# Mutating a nanobody against GspF

The target was GspF, a general secretion pathway protein from Gammaproteobacteria, in a sequence that may represent a single domain.

Target sequence: MYSVQPKTAEEYVRLVEQALIEIDELRACFEFDMEDAGGQLGYLEPLEQGLKELRASMADGSYHFENRDLAFMEIANKYKSQLPFAHLLAVINHTHRNGLAVDEA

Starting nanobody: QVQLVESGGGLVQAGGSLRLSCAASGSILRDNQMGWYRQAPGKQRELVAAIYYEGLPTYADSVKGRFTISRDNAKNTVYLQMNSLKPGDTAVYYCNLVLFGKRSRTQYWGQGTQVTVSS

Predicted structure:
């Protein structure tokens, strides 16, 4: 398992942007290779909206760290086996709860 | 202590251009964001553009394609190039600096510079 804990606010924002890219790529894969079953991709919309809201809050100065899960983590956990980037979402949420991985020495 | 000094505002005709500058002085952590907010009379202050130390930018939708934010880290200075200006861009523009800690942030604001776009 490979995961990188962000040490700066900029690194953290780039992880959120990468998660949004991964959602777009997953949608493109399904549209190309699979029947549109309607409900099978429905969970991606609230997941994407949550990540977009997080990204916006980081830009406009309203974001703050809290020792509680981001709201979209309920969806991420429920559909973990279908998400090739589930570890990325876990890193984003861990950082939300614990803050940036600032070196201690 | 951190101080922010803005310059470059003024009066310009619609379709014209202005370039704002903001120089930061003092003790500035590398993990920071600089940017501009604006406030028109009777409206809330809104983000215009921001840029992180290593160059990751954000733009408000209303300015994308017309405004460009950039920074010179050697001078601790952020720039906003404003092209194709519209009367709706008229506002006081405020420089903003955010310093990031492990779980915290500290904000500093400039005094504001007036931008007026006449039709």

Residues were numbered sequentially along each chain, not by an antibody scheme. The site on the target comprised helical residues from Ala9 to Glu17 and from Arg55 to Asp60, their adjoining loops, and the stretch from Asn98 to Val102. The nanobody faced it with its three binding loops, CDR1 to CDR3, and part of its framework.

All structures and effects described here were predicted, and none was measured. Each step introduced mutations into the best nanobody so far, called the reference, which was replaced only when a variant improved on it.

1. Tyrosine 52 to glutamine, arginine 103 to isoleucine and glutamine 107 to tyrosine made for a far worse predicted binder. In CDR2, Tyr52 had rested against target Ala9, Glu10 and Val13, while Arg103 in CDR3 had hydrogen-bonded to the backbone of target Arg97. The variant could not be placed reliably, perhaps because it lacked both that ring and that donor.

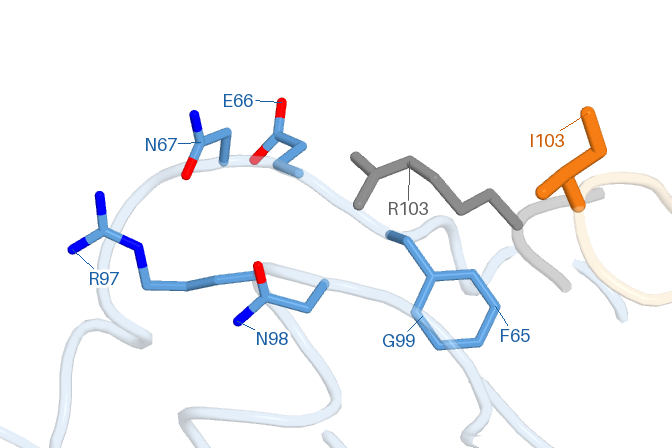
Arginine 103 to isoleucine overlaid on the reference pose, with the old side chain gray, the new one orange, and target residues, including Arg97 and Asn98, blue. These views use one predicted model apiece and draw its polar contacts as dashes; only those that persist from model to model count as bonds in the text.

2. Following aspartate 31 to tryptophan, leucine 56 to aspartate and phenylalanine 100 to valine, the modelled complex showed severely impaired binding. Leu56 in CDR2 had covered target Glu10, Val13, Arg14 and Glu17, and the other two residues had met target Ala9. No dependable pose emerged, but an aspartate between two glutamates would plausibly be repelled.

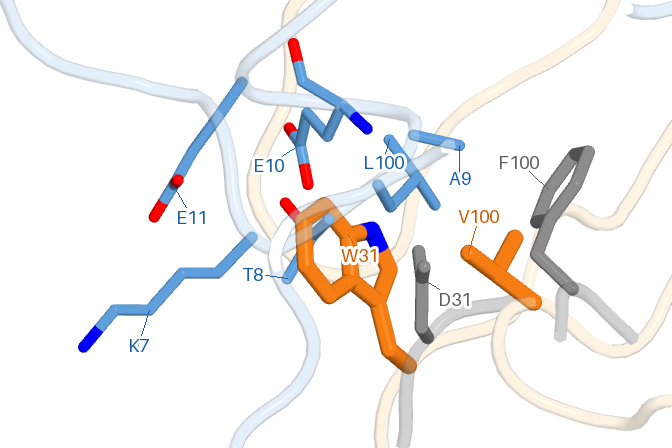
Aspartate 31 to tryptophan and phenylalanine 100 to valine, overlaid near target Thr8 and Ala9.

3. Changing leucine 56 to phenylalanine and arginine 105 to glycine left a much weaker predicted binder, with no clear placement. Glycine could not reproduce the hydrogen bond from Arg105 in CDR3 to the backbone of target Gly61, and a rigid ring may have fitted the target helix poorly.

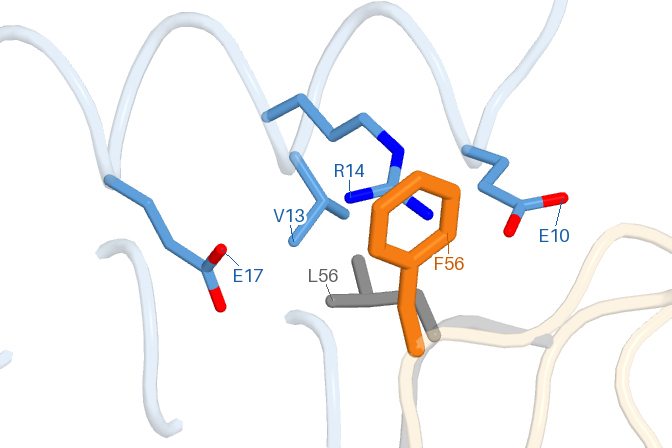
Leucine 56 to phenylalanine, overlaid near target Val13 and Arg14.

4. The computed effect of glutamine 33 to valine, leucine 56 to asparagine and arginine 105 to glutamate was strongly detrimental. Gln33 in CDR1 had only grazed the target, so the likelier causes were a polar group at position 56 and charge reversal beside target Gly61. The new contacts remained uncertain.

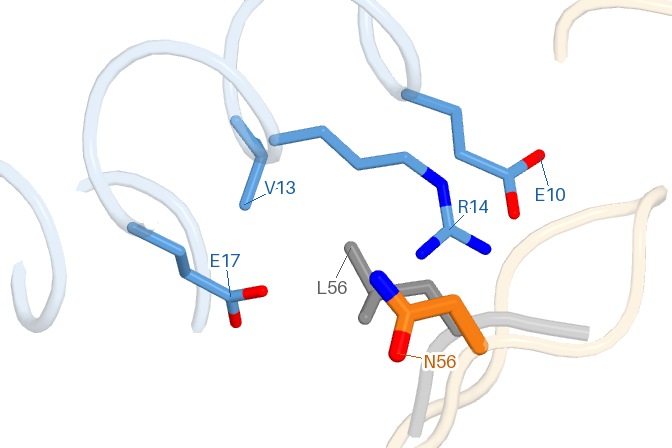
Leucine 56 to asparagine, overlaid near target Glu10 and Val13.

5. With tyrosine 53 to isoleucine, glycine 55 to alanine, leucine 56 to proline and lysine 102 to arginine in place, predicted binding was far weaker than for the reference. No credible pose resulted. Proline lacks an amide hydrogen and probably disrupted the backbone bond to target Glu10, while arginine may have disturbed Lys102's bonds to target Leu100.

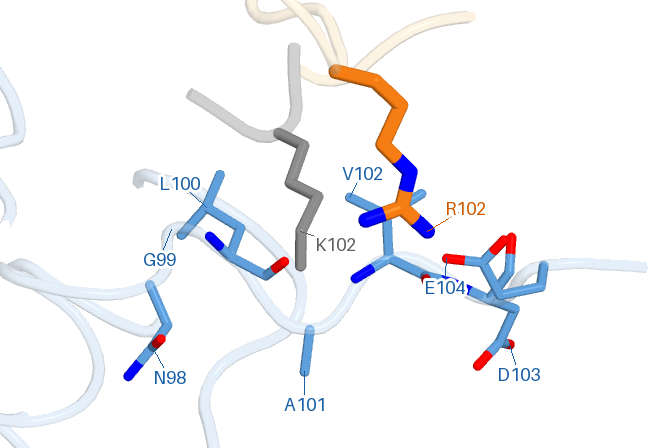
Lysine 102 to arginine, overlaid near target Gly99, Leu100 and Val102.

6. The variant combining glycine 55 to arginine, leucine 56 to tyrosine, lysine 102 to valine and arginine 103 to lysine was predicted to bind much more weakly. Its orientation was unresolved. Larger CDR2 residues may have crowded target Glu10, and valine lacked the amine that had reached the backbone of target Leu100.

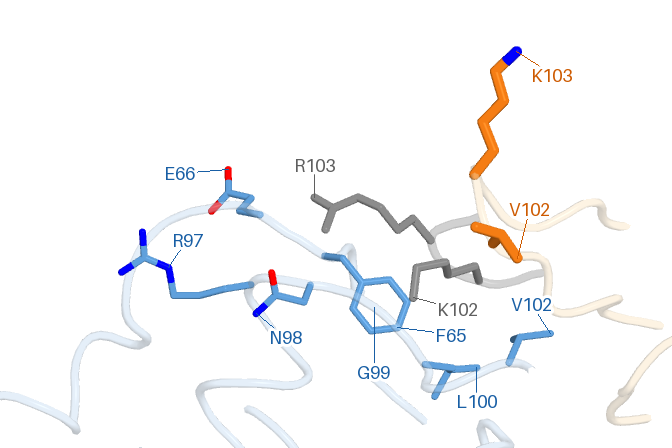
Lysine 102 to valine and arginine 103 to lysine, overlaid near target Asn98 and Leu100.

7. Tyrosine 52 to phenylalanine and valine 98 to isoleucine made for a better predicted binder, which became the reference. Phe52 kept the contacts with target Ala9, Glu10 and Val13, suggesting that the hydroxyl was dispensable, and Ile98 in CDR3 just reached target Gly61. Binder Gln33 and Gln107 gained hydrogen bonds to the backbones of target Ala59 and Gly61, respectively, although Leu56 lost contact with target Glu17. Neither mutation could be credited alone.

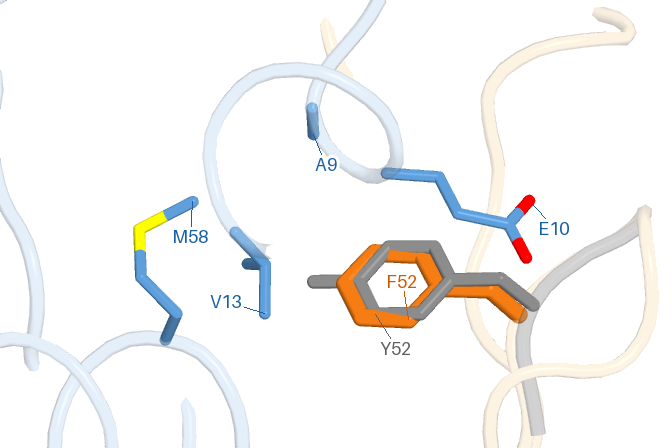
Tyrosine 52 to phenylalanine beside target Ala9, Glu10 and Val13.

8. Following aspartate 31 to glutamate, phenylalanine 52 to asparagine, phenylalanine 100 to aspartate and arginine 105 to lysine, the complex showed greatly impaired predicted binding and no reliable geometry. Both rings had lain against target Ala9, whose methyl group probably made a poor partner for their polar replacements.

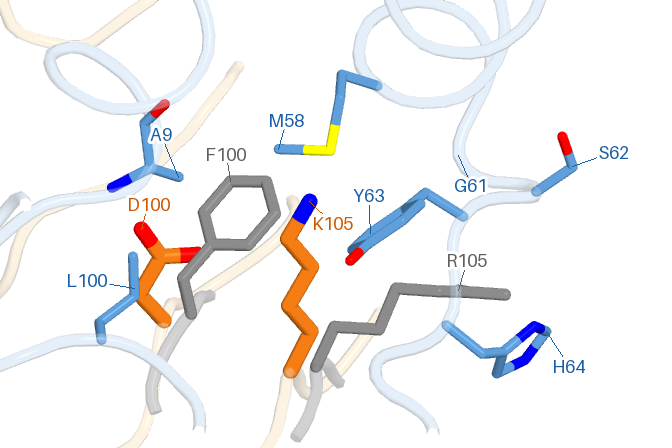
Arginine 105 to lysine and phenylalanine 100 to aspartate, overlaid near target Ala9, Gly61 and Tyr63.

9. Changing serine 104 to glycine and glutamine 107 to asparagine left a weaker predicted binder. Asparagine, one carbon shorter, lost the hydrogen bond to target Gly61, and glycine gave up a glancing contact with target Phe65. Framework Tyr37 also stopped packing against target Asp60. A bond regained between Arg103 and target Arg97 apparently did not compensate.

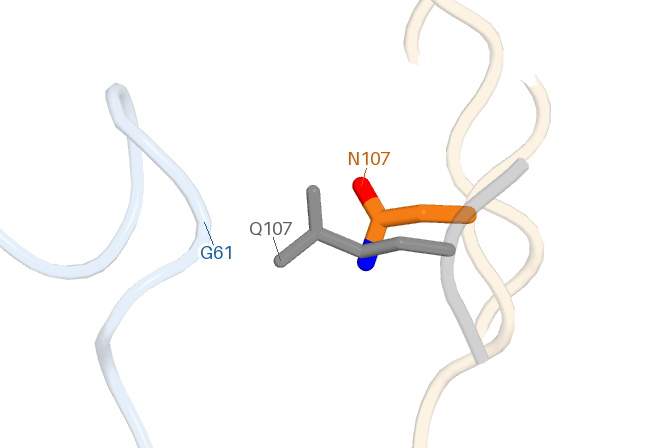
Glutamine 107 to asparagine beside target Gly61.

10. The predicted effect of aspartate 31 to asparagine, glutamate 54 to aspartate, arginine 103 to phenylalanine and arginine 105 to isoleucine was favorable, and all four were carried forward. Where the arginines had bonded to the target backbone, Phe103 now spread across target Phe65, Glu66 and Arg97 to Gly99, and Ile105 leaned on target Tyr63. Asn31 preserved the bond to target Ala9. The added packing may have outweighed two drawbacks at target Glu10: the nearby like charge of Asp54 and a lost backbone bond from Gly55.

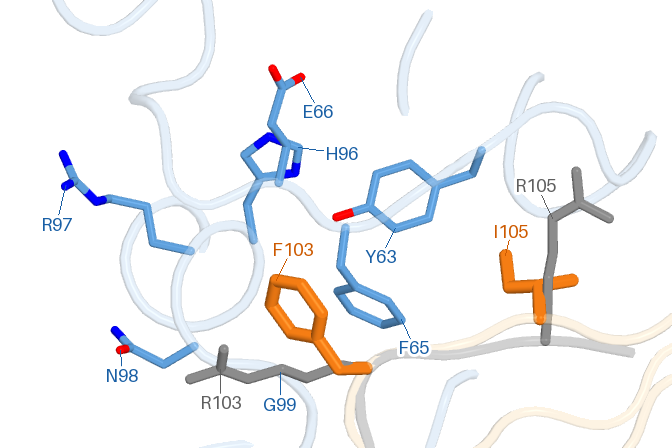
Arginine 103 to phenylalanine and arginine 105 to isoleucine beside target Tyr63, Phe65 and Asn98.

11. With proline 57 to glutamate and isoleucine 98 to alanine in place, modelled binding was far weaker than for the reference, and the pose was uncertain. Pro57 had made a backbone bond to target Arg55, while Ile98 had only brushed the target. These contacts did not readily explain so large a loss.

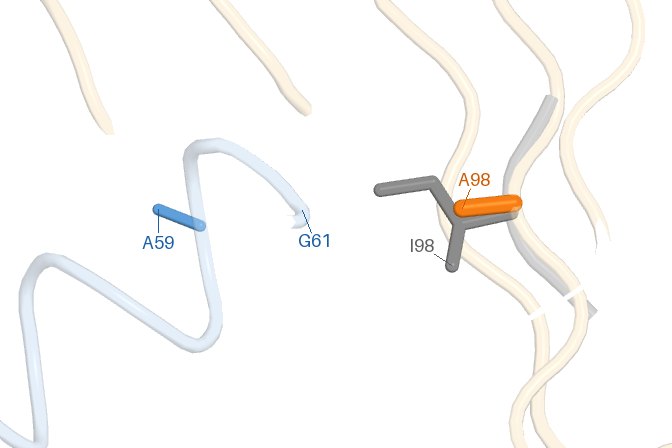
Isoleucine 98 to alanine, overlaid near target Ala59 and Gly61.

12. All told, the variant with threonine 58 to isoleucine, phenylalanine 100 to leucine and isoleucine 105 to leucine was expected to bind much more weakly. It had no convincing placement. Isoleucine lacked the hydroxyl that had bonded to target Arg55, and leucine may have covered target Ala9 and Met58 less well than Phe100 had.

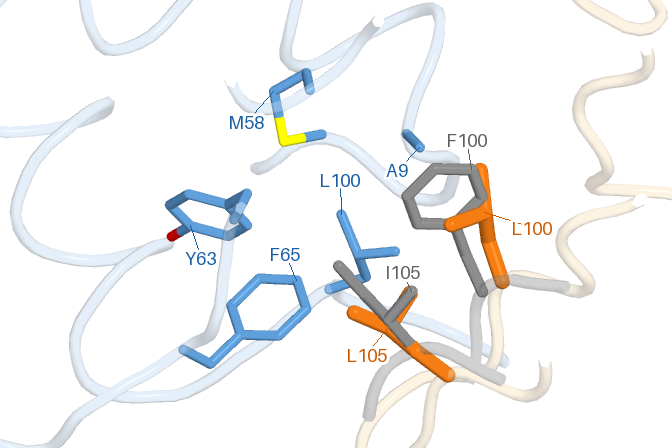
Isoleucine 105 to leucine and phenylalanine 100 to leucine, overlaid near target Ala9, Met58 and Tyr63.

13. Glycine 55 to phenylalanine, phenylalanine 103 to isoleucine and isoleucine 105 to valine made for a far worse predicted binder. Val105 met target Tyr63 and Phe65, but Ile103 merely skimmed the surface the ring had covered, and Phe55 added little. The nanobody shifted, separating framework Leu47 from target Ala59 and Asp60 and breaking Leu56's backbone bond to target Glu10.

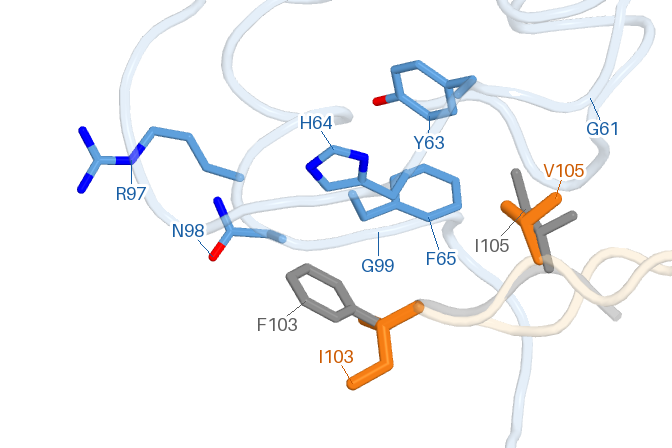
Phenylalanine 103 to isoleucine and isoleucine 105 to valine beside target Tyr63, Phe65 and Asn98.

14. Following leucine 56 to isoleucine, glycine 101 to alanine and serine 104 to asparagine, computed binding was severely impaired, leaving no trustworthy pose. The two CDR3 residues had made only marginal contacts. Branching nearer the backbone may have spoiled the fit of position 56 against the target helix, or losing glycine may have strained CDR3.

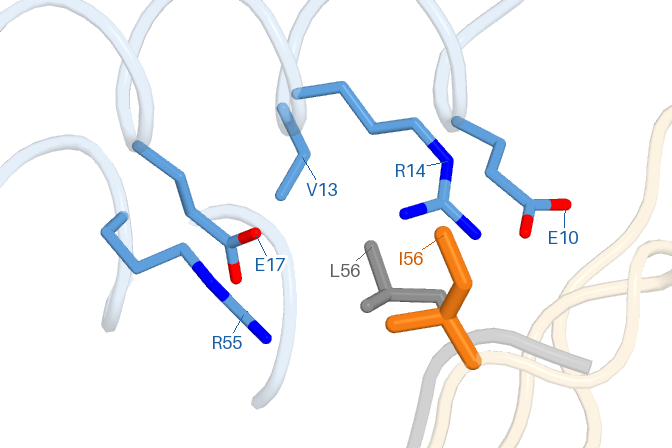
Leucine 56 to isoleucine, overlaid near target Val13 and Arg14.

15. Changing aspartate 54 to glutamate, threonine 58 to tyrosine and phenylalanine 103 to arginine gave a stronger predicted binder, the new reference. Tyr58 traded a hydrogen bond to target Arg55 for packing along target Arg55, Ala56 and Ala59. The restored Glu54 lay against target Glu10, to which Gly55 again bonded. Arg103 covered less than the ring had, but still met target Phe65 and bonded to the backbone of target Asn98. The individual contributions could not be separated.

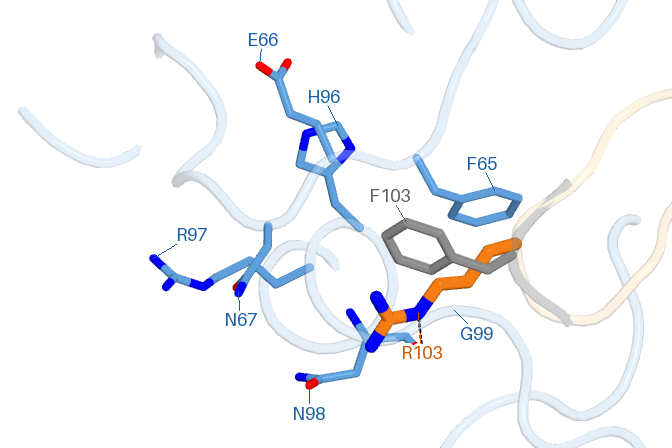
Phenylalanine 103 to arginine beside target Phe65 and Asn98.

16. The modelled effect of phenylalanine 52 to proline and isoleucine 98 to arginine was highly detrimental. Proline removed the ring from target Ala9 and Val13, and arginine introduced a bulky charge where Ile98 had bordered target Met58 to Gly61. Either could explain the lack of a well-defined complex.

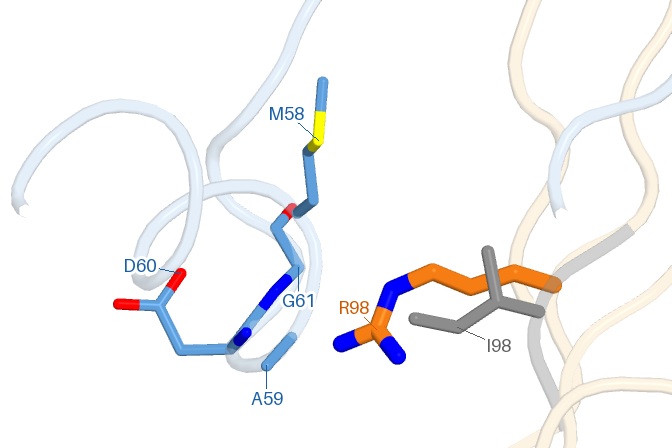
Isoleucine 98 to arginine beside target Met58 to Gly61.

17. With alanine 50 to threonine, leucine 56 to glutamate and phenylalanine 100 to isoleucine in place, predicted binding fell far below that of the reference. Ala50 had scarcely reached target Ala59. Although the new pose was doubtful, an acid near target Glu10 and Glu17 and the loss of the ring at position 100 were plausible causes, as in step 2.

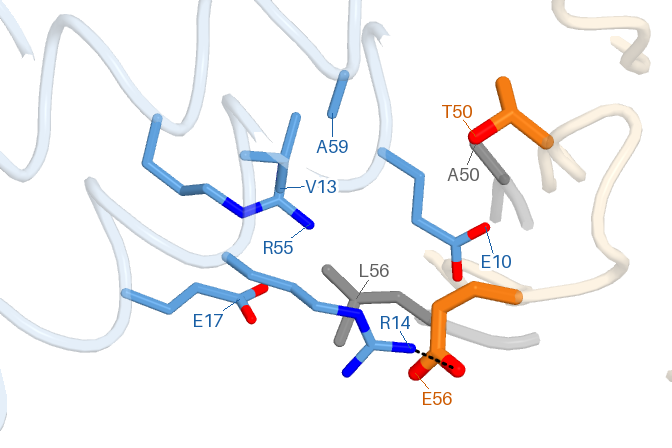
Leucine 56 to glutamate and alanine 50 to threonine, overlaid near target Glu10, Glu17 and Ala59.

18. The variant with glutamate 54 to tyrosine, leucine 56 to glutamine and tyrosine 58 to histidine was predicted to bind far more weakly. Gln56 and His58 formed hydrogen bonds to target Arg14 and Arg55, respectively, but packing against target Val13, Glu17 and Ala56 disappeared. Positions 54 and 55 also lost their backbone bonds to target Glu10. The new polar contacts seemed a poor exchange.

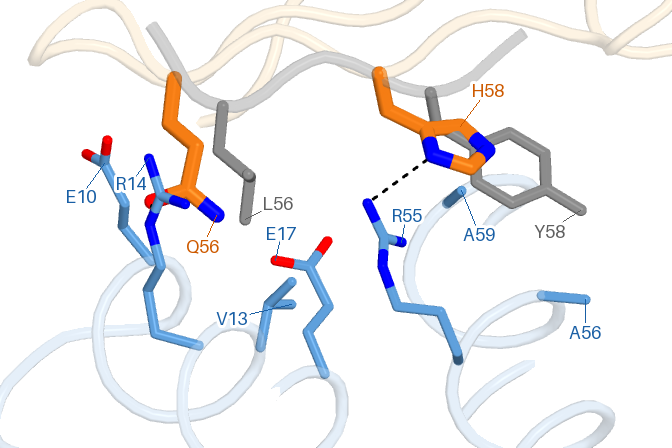
Leucine 56 to glutamine and tyrosine 58 to histidine beside target Val13, Arg14 and Arg55.

19. Glutamine 33 to leucine, phenylalanine 52 to lysine, glycine 55 to arginine and isoleucine 105 to phenylalanine made for a much worse predicted binder of uncertain orientation. Leucine could not supply Gln33's bonds to the backbone of target Met58 and Ala59, and lysine probably suited the nonpolar target Ala9 and Val13 poorly.

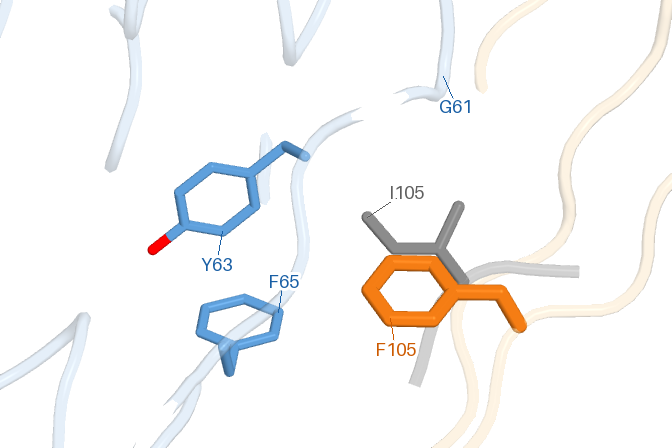
Isoleucine 105 to phenylalanine, overlaid near target Tyr63 and Phe65.

The best design was the reference from step 15, predicted to bind far better than the starting nanobody. It retained aspartate 31 to asparagine, tyrosine 52 to phenylalanine, threonine 58 to tyrosine, valine 98 to isoleucine and arginine 105 to isoleucine.

Final sequence: QVQLVESGGGLVQAGGSLRLSCAASGSILRNNQMGWYRQAPGKQRELVAAIFYEGLPYYADSVKGRFTISRDNAKNTVYLQMNSLKPGDTAVYYCNLILFGKRSITQYWGQGTQVTVSS

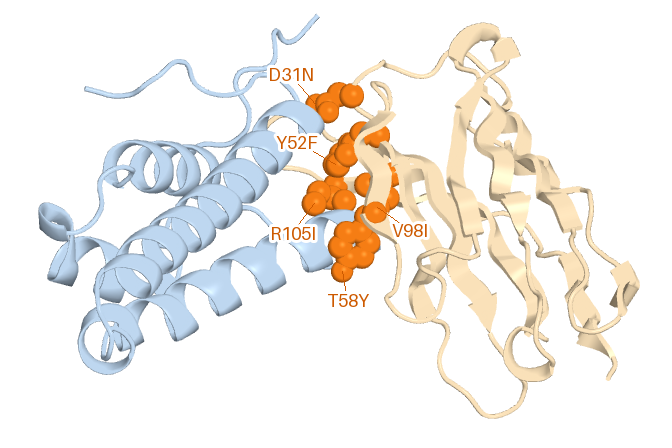
The final complex, with the target pale blue, the binder pale orange, and side chains differing from the start as orange spheres.

The predictions favored nonpolar cover for the target helix around Ala9 and Val13, supplied by binder Phe52, Leu56 and Phe100, together with backbone bonds from binder positions 54 to 56 to target Glu10. Along target Arg55 to Gly61, they favored packing by binder Tyr58 and Leu47, with binder Gln33, Tyr37 and Gln107 as donors long enough to reach the target backbone. In CDR3, the preferred design set Ile105 against target Tyr63 and bonded Lys102 and Arg103 to target Leu100 and Asn98, although phenylalanine was also accommodated at position 103.

Because mutations always came in groups, the lessons for single positions remained inferences. Every variant that replaced Leu56, removed the ring at position 52 or 100, enlarged Gly55 or altered Lys102 was predicted to bind far worse. The predictions therefore favored leaving those features intact, and avoiding trades of nonpolar packing on the Val13 helix for extra polar contacts.